Scientist: Which surface of the target does this antibody Fv cover?

Colleague: It covers a patch of helices and loops on large ribosomal subunit protein eL8 from Methanococcus maripaludis, where lysines and acidic residues lie among small hydrophobic spots. The structures and outcomes we discuss are all computed predictions, and none comes from an assay.

Scientist: Here are the sequences, numbered sequentially along each chain.

Target: MAVYVKFEISQELEEKTAEVVANAEKIKKGANEVTKAVEKGIAKLVVIAQDVQPEEIVAHIPVICDEKGIAYSYSSTKEALGKAAGLEVPTSAIAVVAEGSADELKDLVEKLNGLKA

Starting antibody, VH and VL: VH: QVQLVQSGAEVKKPGASVKVSCKASGYNIDDYLMNWMRQAPGQGLEWMGWILQLIELKKYADKFQGRVTFTLDTSISTAYMELSRLRSDDTAVYYCARSNDLGEYPLYWGQGTLVTVSS VL: DVVMTQSPLSLPVTLGQPASISCRSSQSLLTSYGNNYLHWYLQKPGQSPQLLIYKASNRASGVPDRFSGSGSGTDFTLKISRVEAEDVGVYYCMQGLESTYTFGQGTKLEIK

Predicted starting complex, target first:
């Protein structure tokens, strides 16, 4: 497990994560844009691919998310995350800035926060 | 259009330092990995390390640790590589190269800077 | 440290004929997620290196389909199906795993 992967995510939670990303009204893509969105406080959920190399380009993201009180989840690969976001290319990270369903986002965030004990 | 334009050739004596510049245009230089490589005359490529200014992170290849410093001046979109205590076997063409968006491999290369170290 | 070994180091080829370059890594470049972090570059005479193939088998933008990459783990191959005059130069494999990069020694391709 890569050093920045702070908890295991079940297939069910990965699928719910992908649904929230796919239905989002506004997202930021890429480690640099996600970093900026978290620092600005506009990110509502962050999703990080588990296969990022070099790991250093995303390793800070869980830390700054914890500092800002922003929930984060994982996708198995950059390809899977890009696909969930409706992109034709892989991406290392996604920030949801505006959700499609407030209830689905809230449910996912509560489950993710339960994993961080 | 990502472009990287490097400073001109330099001649140095052993024991001196050299600072090569790499001016970027077409993107925000802070946001992507900037690699430095070198190539001795008639030899292969050698990776020296990278800098990612967004998160203030640098990585140096072990061979150069303690002699090389990467810096970046955001206000003029310019990266720098400084190599100290030069030896004759530091004679090489030095390249900067920005990685692809995912940070996986060097993709956009500068034109190279010849540094000659001779007594 | 990962050692990258190319063969041959010198490759004279008749125009229009196929060429093949081997690259071997001292450690596996295959991740648990199925990616091989092995890339190929061409340095034409007097030019900076340019990317040909990324992650073992993917052609970079603008690279002709006569170039192909294959292999996995520790053994990789770059093939040119029909060599053209513009293919002259030095070919490098590079590993991009573990946040440190290592190039092979280079293979100089020449038209004989």
């Amino acid at each position: 497990m890569a050093v920045y992967v702070k908890f295991e995510i079940s297939q069910e939670l990965e699928e719910k994560t992908a649904e929230v990303v796919a239905n989002a009204e506004k997202i930021k893509k890429g480690a640099n844009e996600v970093t900026k969105a978290v620092e600005k406080g506009i990110a509502k959920l962050v999703v990080i691919a588990q296969d990022v190399q070099p790991e250093e380009i995303v390793a800070h993201i869980p830390v700054i998310c914890d500092e800002k009180g922003i929930a984060y989840s994982y996708s198995s690969t950059k390809e899977a995350l890009g696909k969930a976001a409706g992109l034709e290319v892989p991406t290392s990270a996604i920030a949801v800035v505006a959700e499609g369903s407030a209830d689905e986002l809230k449910d996912l965030v509560e489950k993710l926060n339960g994993l961080k004990a | 259009q990502v472009q990287l334009v490097q400073s001109g050739a330099e001649v140095k004596k052993p024991g001196a330092s050299v600072k090569v510049s790499c001016k970027a245009s077409g993107y925000n230089i802070d946001d992507y990995l900037m690699n430095w490589m070198r190539q001795a005359p008639g030899q292969g490529l050698e990776w020296m390390g990278w800098i990612l200014q967004l998160i203030e992170l640098k990585k140096y290849a072990d061979k150069f640790q303690g002699r090389v410093t990467f810096t970046l001046d955001t206000s003029i979109s310019t990266a720098y590589m400084e190599l100290s205590r030069l030896r004759s076997d530091d004679t090489a063409v030095y390249y900067c190269a920005r990685s692809n968006d995912l940070g996986e491999y060097p993709l956009y290369w500068g034109q190279g800077t010849l540094v000659t170290v001779s007594s | 440290d990962v050692v990258m070994t190319q063969s041959p180091l010198s490759l004279p080829v008749t125009l229009g004929q196929p060429a093949s370059i081997s690259c071997r890594s001292s450690q596996s470049l295959l991740t648990s997620y199925g990616n091989n972090y092995l890339h190929w570059y061409l340095q034409k005479p007097g030019q900076s290196p340019q990317l040909l193939i990324y992650k073992a088998s993917n052609r970079a933008s603008g690279v002709p389909d006569r170039f192909s990459g294959s292999g996995s783990g520790t053994d990789f191959t770059l093939k040119i199906s029909r060599v053209e005059a513009e293919d002259v130069g030095v070919y490098y494999c590079m590993q991009g795993l573990e946040s440190t990069y290592t190039f092979g020694q280079g293979t100089k391709l020449e038209i004989k």

The opening round is VH L33Y. What happens?

Colleague: VH L33, in CDR-H1, rests against target P54 and I57. With tyrosine, the modelled interface deteriorates sharply. No reliable pose emerges, perhaps because this hydrophobic spot cannot accommodate a larger ring with a polar tip.

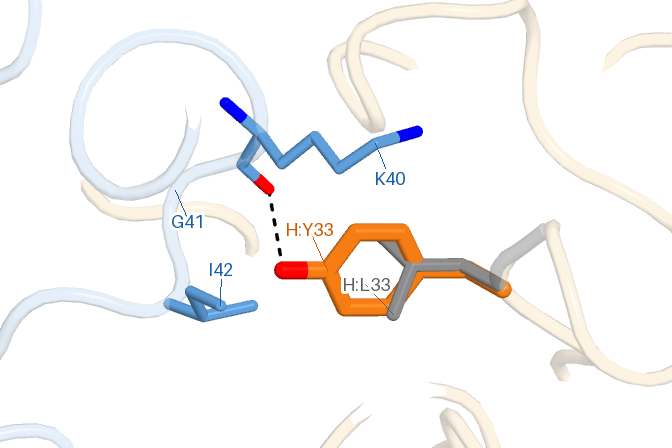
VH L33Y near target K40, G41 and I42, with the earlier binder overlaid on the new pose, the old side chain gray, the new one orange and target residues blue. Only one of the repeated predictions is pictured each time, with dashes for its possible hydrogen bonds; the text goes by what most predictions agree on, which may be fewer bonds.

Scientist: What about VH L102G/VL L97F?

Colleague: VH L102, in CDR-H3, touches target K78, P90 and T91, while VL L97, in CDR-L3, meets target Q53. The modelled interface deteriorates badly, and the antibody's placement becomes uncertain. Either lost packing from glycine or crowding from phenylalanine could be responsible.

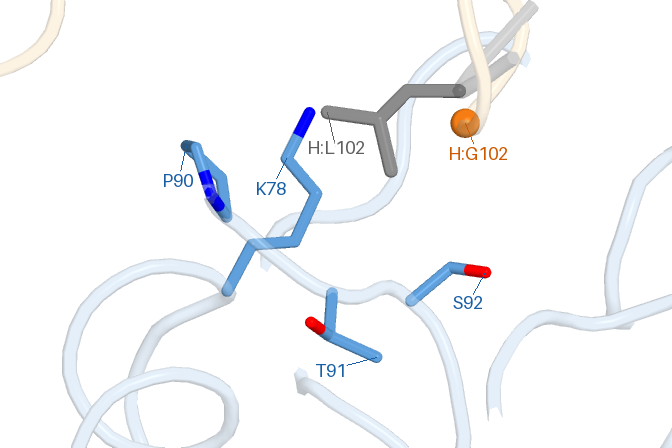
VH L102G beside target K78, P90, T91 and S92.

Scientist: And VH N100D/VL N35D?

Colleague: VH N100, in CDR-H3, has no consistent target contact, and VL N35, in CDR-L1, grazes target D51. Together the changes improve the modelled interface, so this becomes the template, the design that subsequent changes build on. VH D100 still has no steady partner, VL D35 sits near the like charge of target D51, and some packing by VH L33 and VL Y33 disappears. These contacts don't explain the gain.

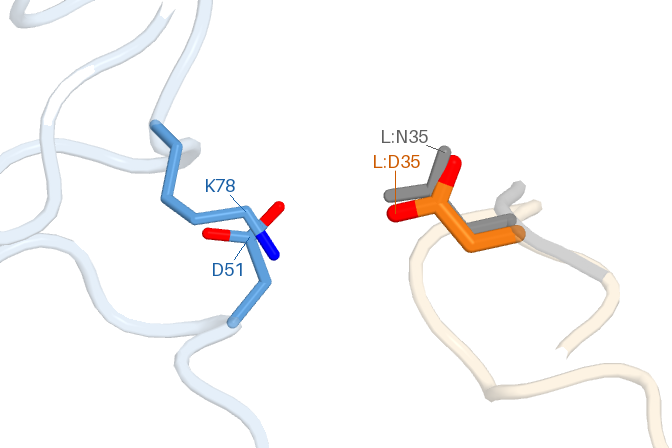
VL N35D beside target D51 and K78.

Scientist: How does VL Y37L fare on that template?

Colleague: This CDR-L1 tyrosine lies against target Q53 and hydrogen-bonds to target K78. The modelled interface deteriorates greatly. Leucine only brushes Q53, and the VL E98 backbone loses its bond to that residue. Leucine probably lacks the reach and broad face of the ring, and it has no hydroxyl for K78.

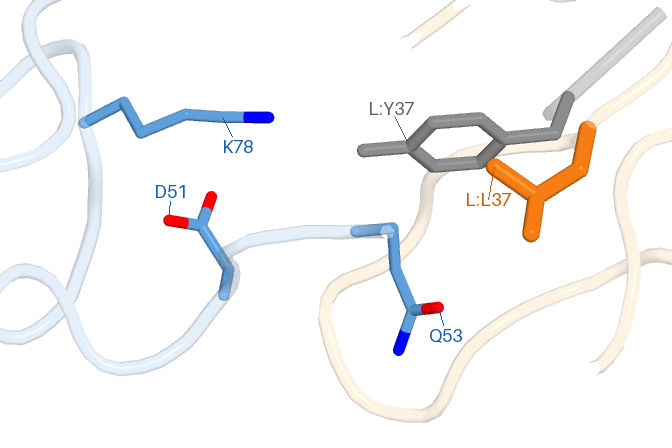
VL Y37L among target D51, Q53 and K78.

Scientist: What does VH E104N do?

Colleague: VH E104, in CDR-H3, forms a salt bridge with target K78. A large deterioration of the modelled interface follows, with no dependable pose. The shorter, neutral asparagine presumably cannot replace that charge pair.

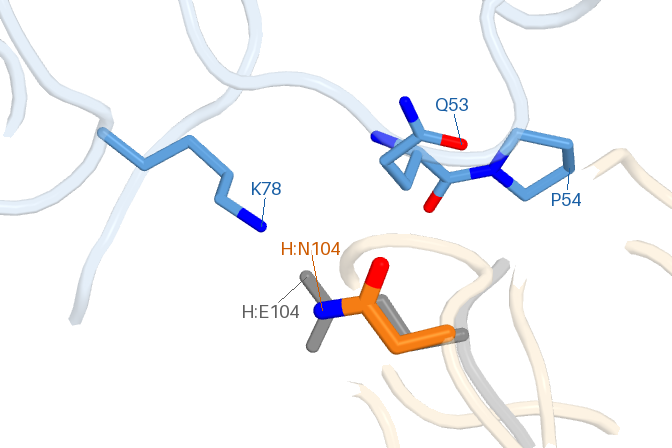
VH E104N near target Q53, P54 and K78.

Scientist: And VH E104R?

Colleague: It replaces the same glutamate paired with target K78, and again the modelled interface deteriorates severely. The pose is unresolved, but a positive arginine facing lysine would be expected to turn attraction into repulsion.

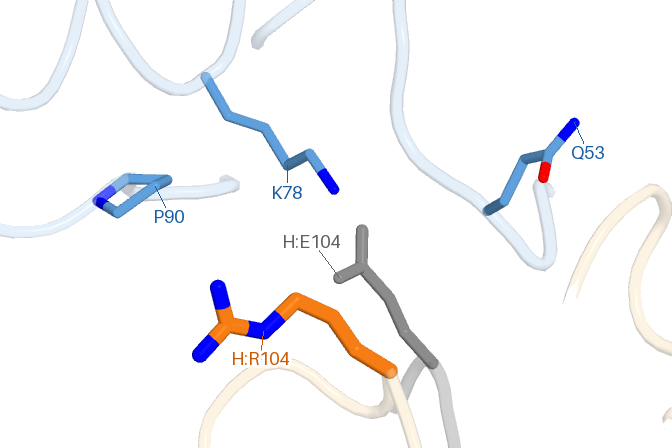
VH E104R near target Q53, K78 and P90.

Scientist: What comes of VL S99R, in CDR-L3?

Colleague: The serine touches target P54 and hydrogen-bonds to target E56. Arginine makes the modelled interface deteriorate steeply, leaving no trustworthy placement. Although its charge complements E56, it may be too long for a site where serine already reaches.

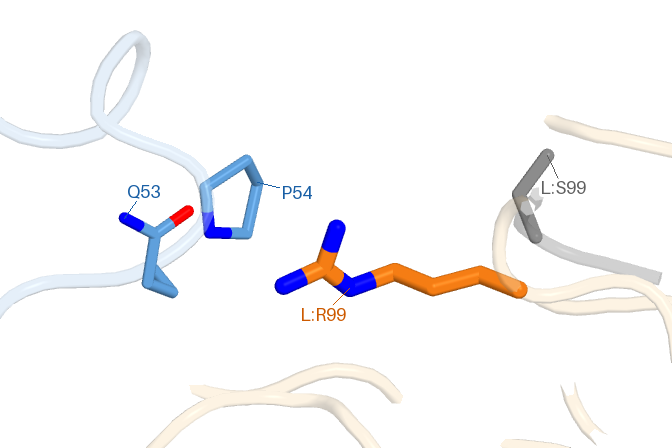
VL S99R near target Q53 and P54, with the earlier binder overlaid on the new pose.

Scientist: How about VH D31Y, in CDR-H1?

Colleague: The aspartate meets a target helix, touching N32 and forming a salt bridge with K36, close to the like charge of E33. The modelled interface deteriorates heavily, and no clear pose remains. Lost charge and added bulk could both contribute.

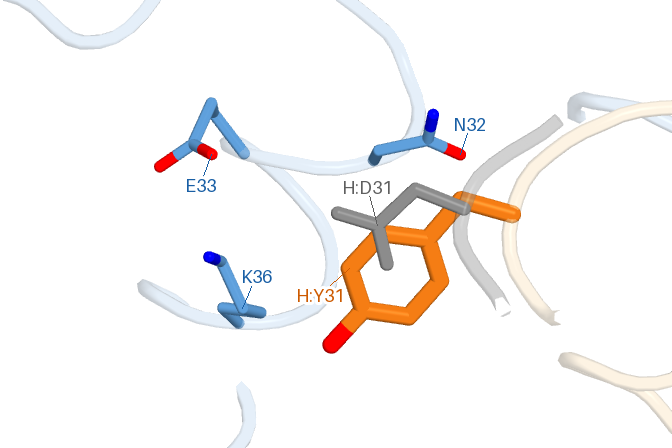
VH D31Y beside target N32, E33 and K36.

Scientist: And a small residue there, VH D31S?

Colleague: Starting from the same contacts with target N32 and K36, the modelled interface deteriorates, though less than with tyrosine. Serine still touches N32 and adds a backbone hydrogen bond to it, but that apparently doesn't repay the missing salt bridge.

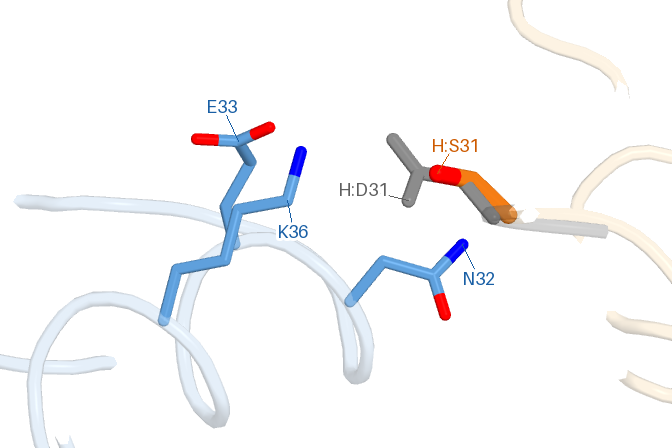
VH D31S beside target N32, E33 and K36.

Scientist: What about VH D31N?

Colleague: This keeps roughly the shape of the aspartate that pairs with target K36. The modelled interface deteriorates sharply. Asparagine contacts target N32 as serine does, also without the bridge. All three replacements suggest that the negative charge matters, though the contacts don't clearly explain why asparagine fares worse than serine.

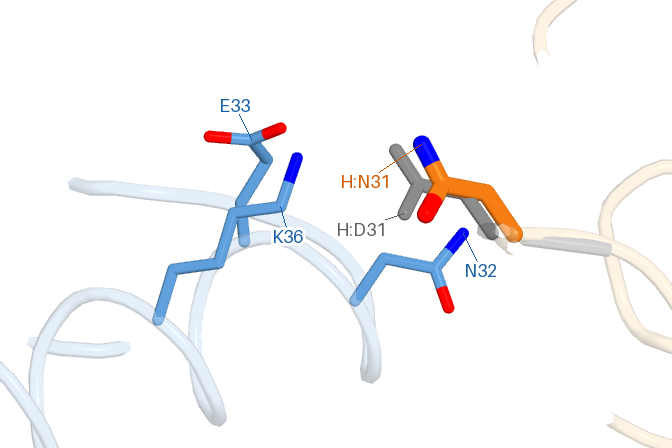
VH D31N beside target N32, E33 and K36.

Scientist: What happens in the round with VL Y37L/E98D?

Colleague: VL Y37 contacts target Q53 and K78, and VL E98, in CDR-L3, bonds to Q53 through its backbone. The pair makes the modelled interface deteriorate greatly. Leucine touches Q53 but has no bond to K78, and aspartate has no lasting contact. Since VL Y37L alone is so costly, it may account for the result.

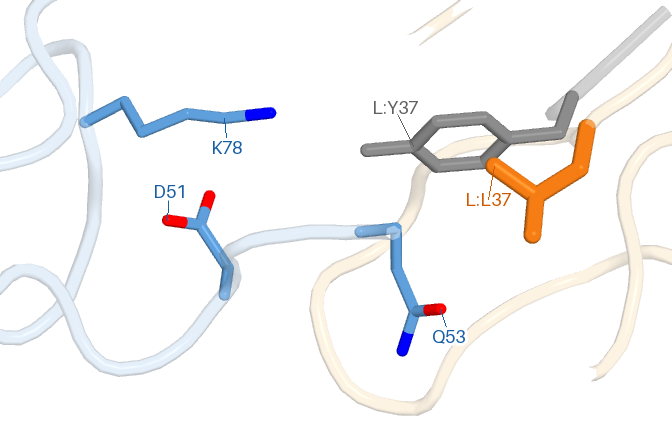
VL Y37L among target D51, Q53 and K78.

Scientist: And VH D31S/VL E98D?

Colleague: The old residues supply the salt bridge to target K36 and the backbone bond to target Q53, respectively. Here the modelled interface deteriorates badly. Serine hydrogen-bonds to K36, but VL D98 only skims Q53, and the bridge between VH K59 and target E56 is lost. The drop exceeds that for VH D31S alone, suggesting that VL E98D adds a cost.

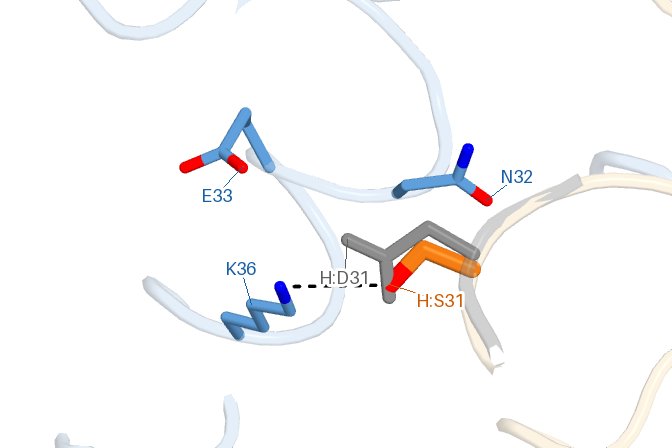
VH D31S with target N32, E33 and K36.

Scientist: How does VL D35N/Y37F turn out?

Colleague: VL D35 lies near target D51, and VL Y37 contacts target Q53 and K78. The modelled interface deteriorates. Asparagine lightly touches target D51 and E79, while phenylalanine keeps the Q53 packing without the K78 bond. The loss is milder than with leucine, hinting that the ring is useful, but this round cannot separate the two changes.

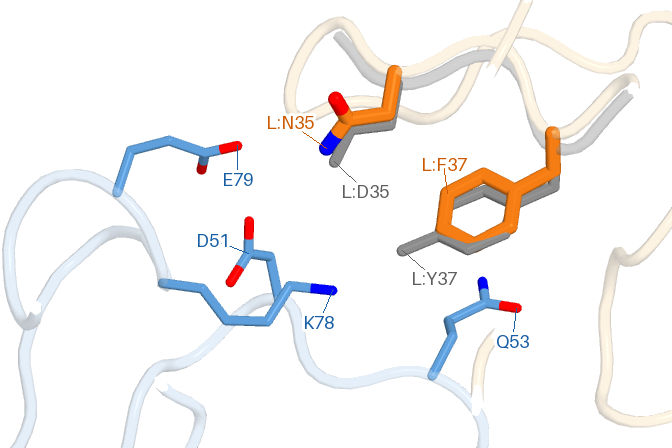
VL D35N/Y37F near target D51, Q53, K78 and E79.

Scientist: What about VL S32K?

Colleague: This CDR-L1 serine has no regular partner on the target. With lysine the modelled interface improves, and the change joins the template. The new side chain only grazes target M1, which is too little to explain the gain.

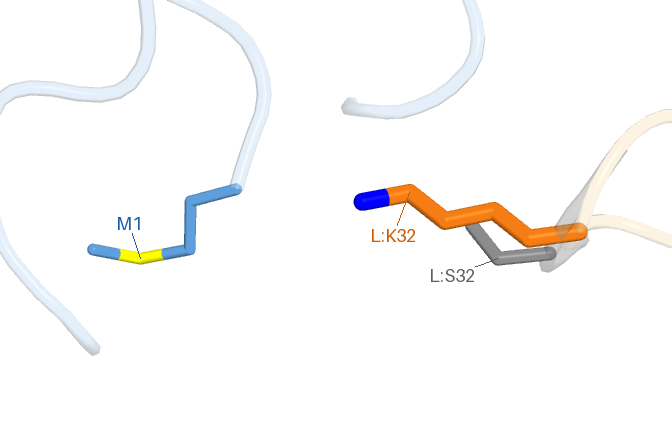
VL S32K near target M1.

Scientist: And VH E104D/VL K32Y?

Colleague: VH E104 bridges to target K78, and VL K32 brushes target M1. The modelled interface deteriorates severely, with no credible pose. Aspartate keeps the charge but may fall short of K78. Replacing the helpful VL lysine could also matter.

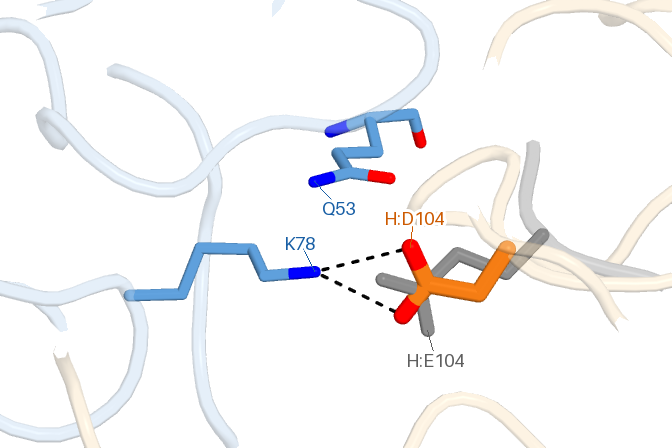
VH E104D near target Q53 and K78.

Scientist: What does VH L102G do by itself?

Colleague: In this template the leucine sits against target P90 and T91. Without its side chain, the modelled interface deteriorates steeply and the pose becomes uncertain. Glycine probably removes useful hydrophobic packing and may loosen CDR-H3.

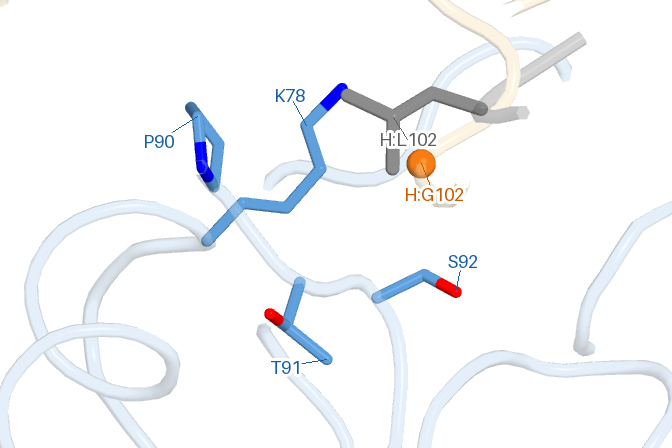
VH L102G beside target K78, P90, T91 and S92.

Scientist: And VL D35N alone?

Colleague: The aspartate sits close to target D51, negative beside negative. Restoring asparagine makes the modelled interface deteriorate. It makes only faint contact with D51, and VH L102 loses touch with target P90. Aspartate is thus preferred despite the apparent repulsion, possibly through an indirect effect on the loops.

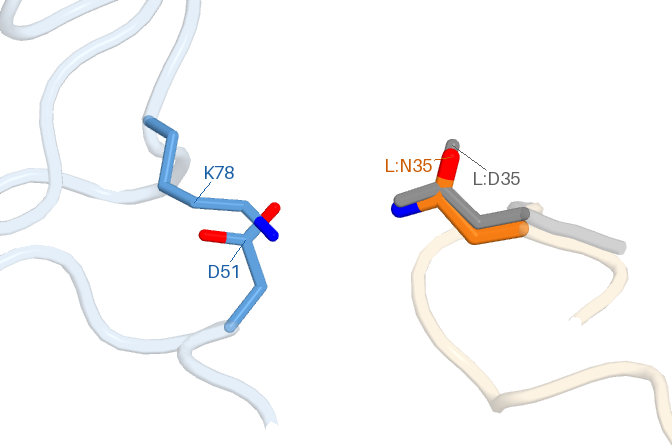
VL D35N beside target D51 and K78.

Scientist: What happens with VL Y101R?

Colleague: This CDR-L3 tyrosine makes no sustained target contact. The modelled interface improves, and arginine enters the template. It just reaches target P54, and VL L97 regains contact with target Q53. Meanwhile VH K59 loses its bridge to target E56, VL E98 its bond to Q53, and VL S99 its packing against P54. The contacts offer no clear reason for the gain.

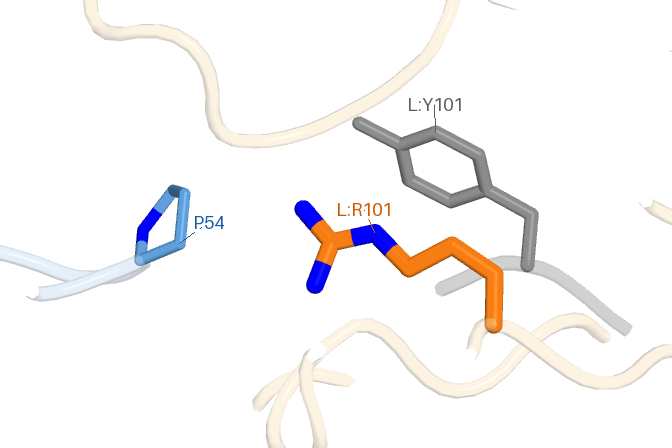
VL Y101R near target P54.

Scientist: Which design comes out best overall?

Colleague: The one carrying VH N100D and VL S32K/N35D/Y101R. Its modelled interface improves greatly over the start and is predicted with confidence.

Final antibody: VH: QVQLVQSGAEVKKPGASVKVSCKASGYNIDDYLMNWMRQAPGQGLEWMGWILQLIELKKYADKFQGRVTFTLDTSISTAYMELSRLRSDDTAVYYCARSDDLGEYPLYWGQGTLVTVSS VL: DVVMTQSPLSLPVTLGQPASISCRSSQSLLTKYGDNYLHWYLQKPGQSPQLLIYKASNRASGVPDRFSGSGSGTDFTLKISRVEAEDVGVYYCMQGLESTRTFGQGTKLEIK

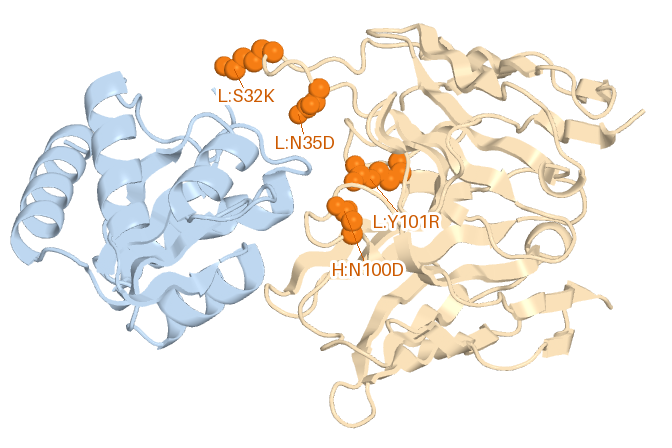
The whole final complex, with the target pale blue, the binder pale orange and side chains that differ from the start as orange spheres.

Scientist: So what does this target want from a binder?

Colleague: The predictions favor acidic partners for its lysines: aspartate at VH 31 for target K36, and glutamate at VH 104 for target K78. They favor leucine at VH 102 against target K78 and T91, and tyrosine at VL 37 to span target Q53 and K78. Around target E56 and I57 they prefer modest side chains, with serine at VL 99 and leucine at VH 33.

They also favor aspartate at VL 35, lysine at VL 32 and arginine at VL 101, all with little direct contact, while VH N100D is never assessed alone. The changes to avoid are neutralizing or reversing the charges that face the target's lysines, stripping away the VH L102 side chain or the VL Y37 ring, and putting bulky residues at VH 33 or VL 99.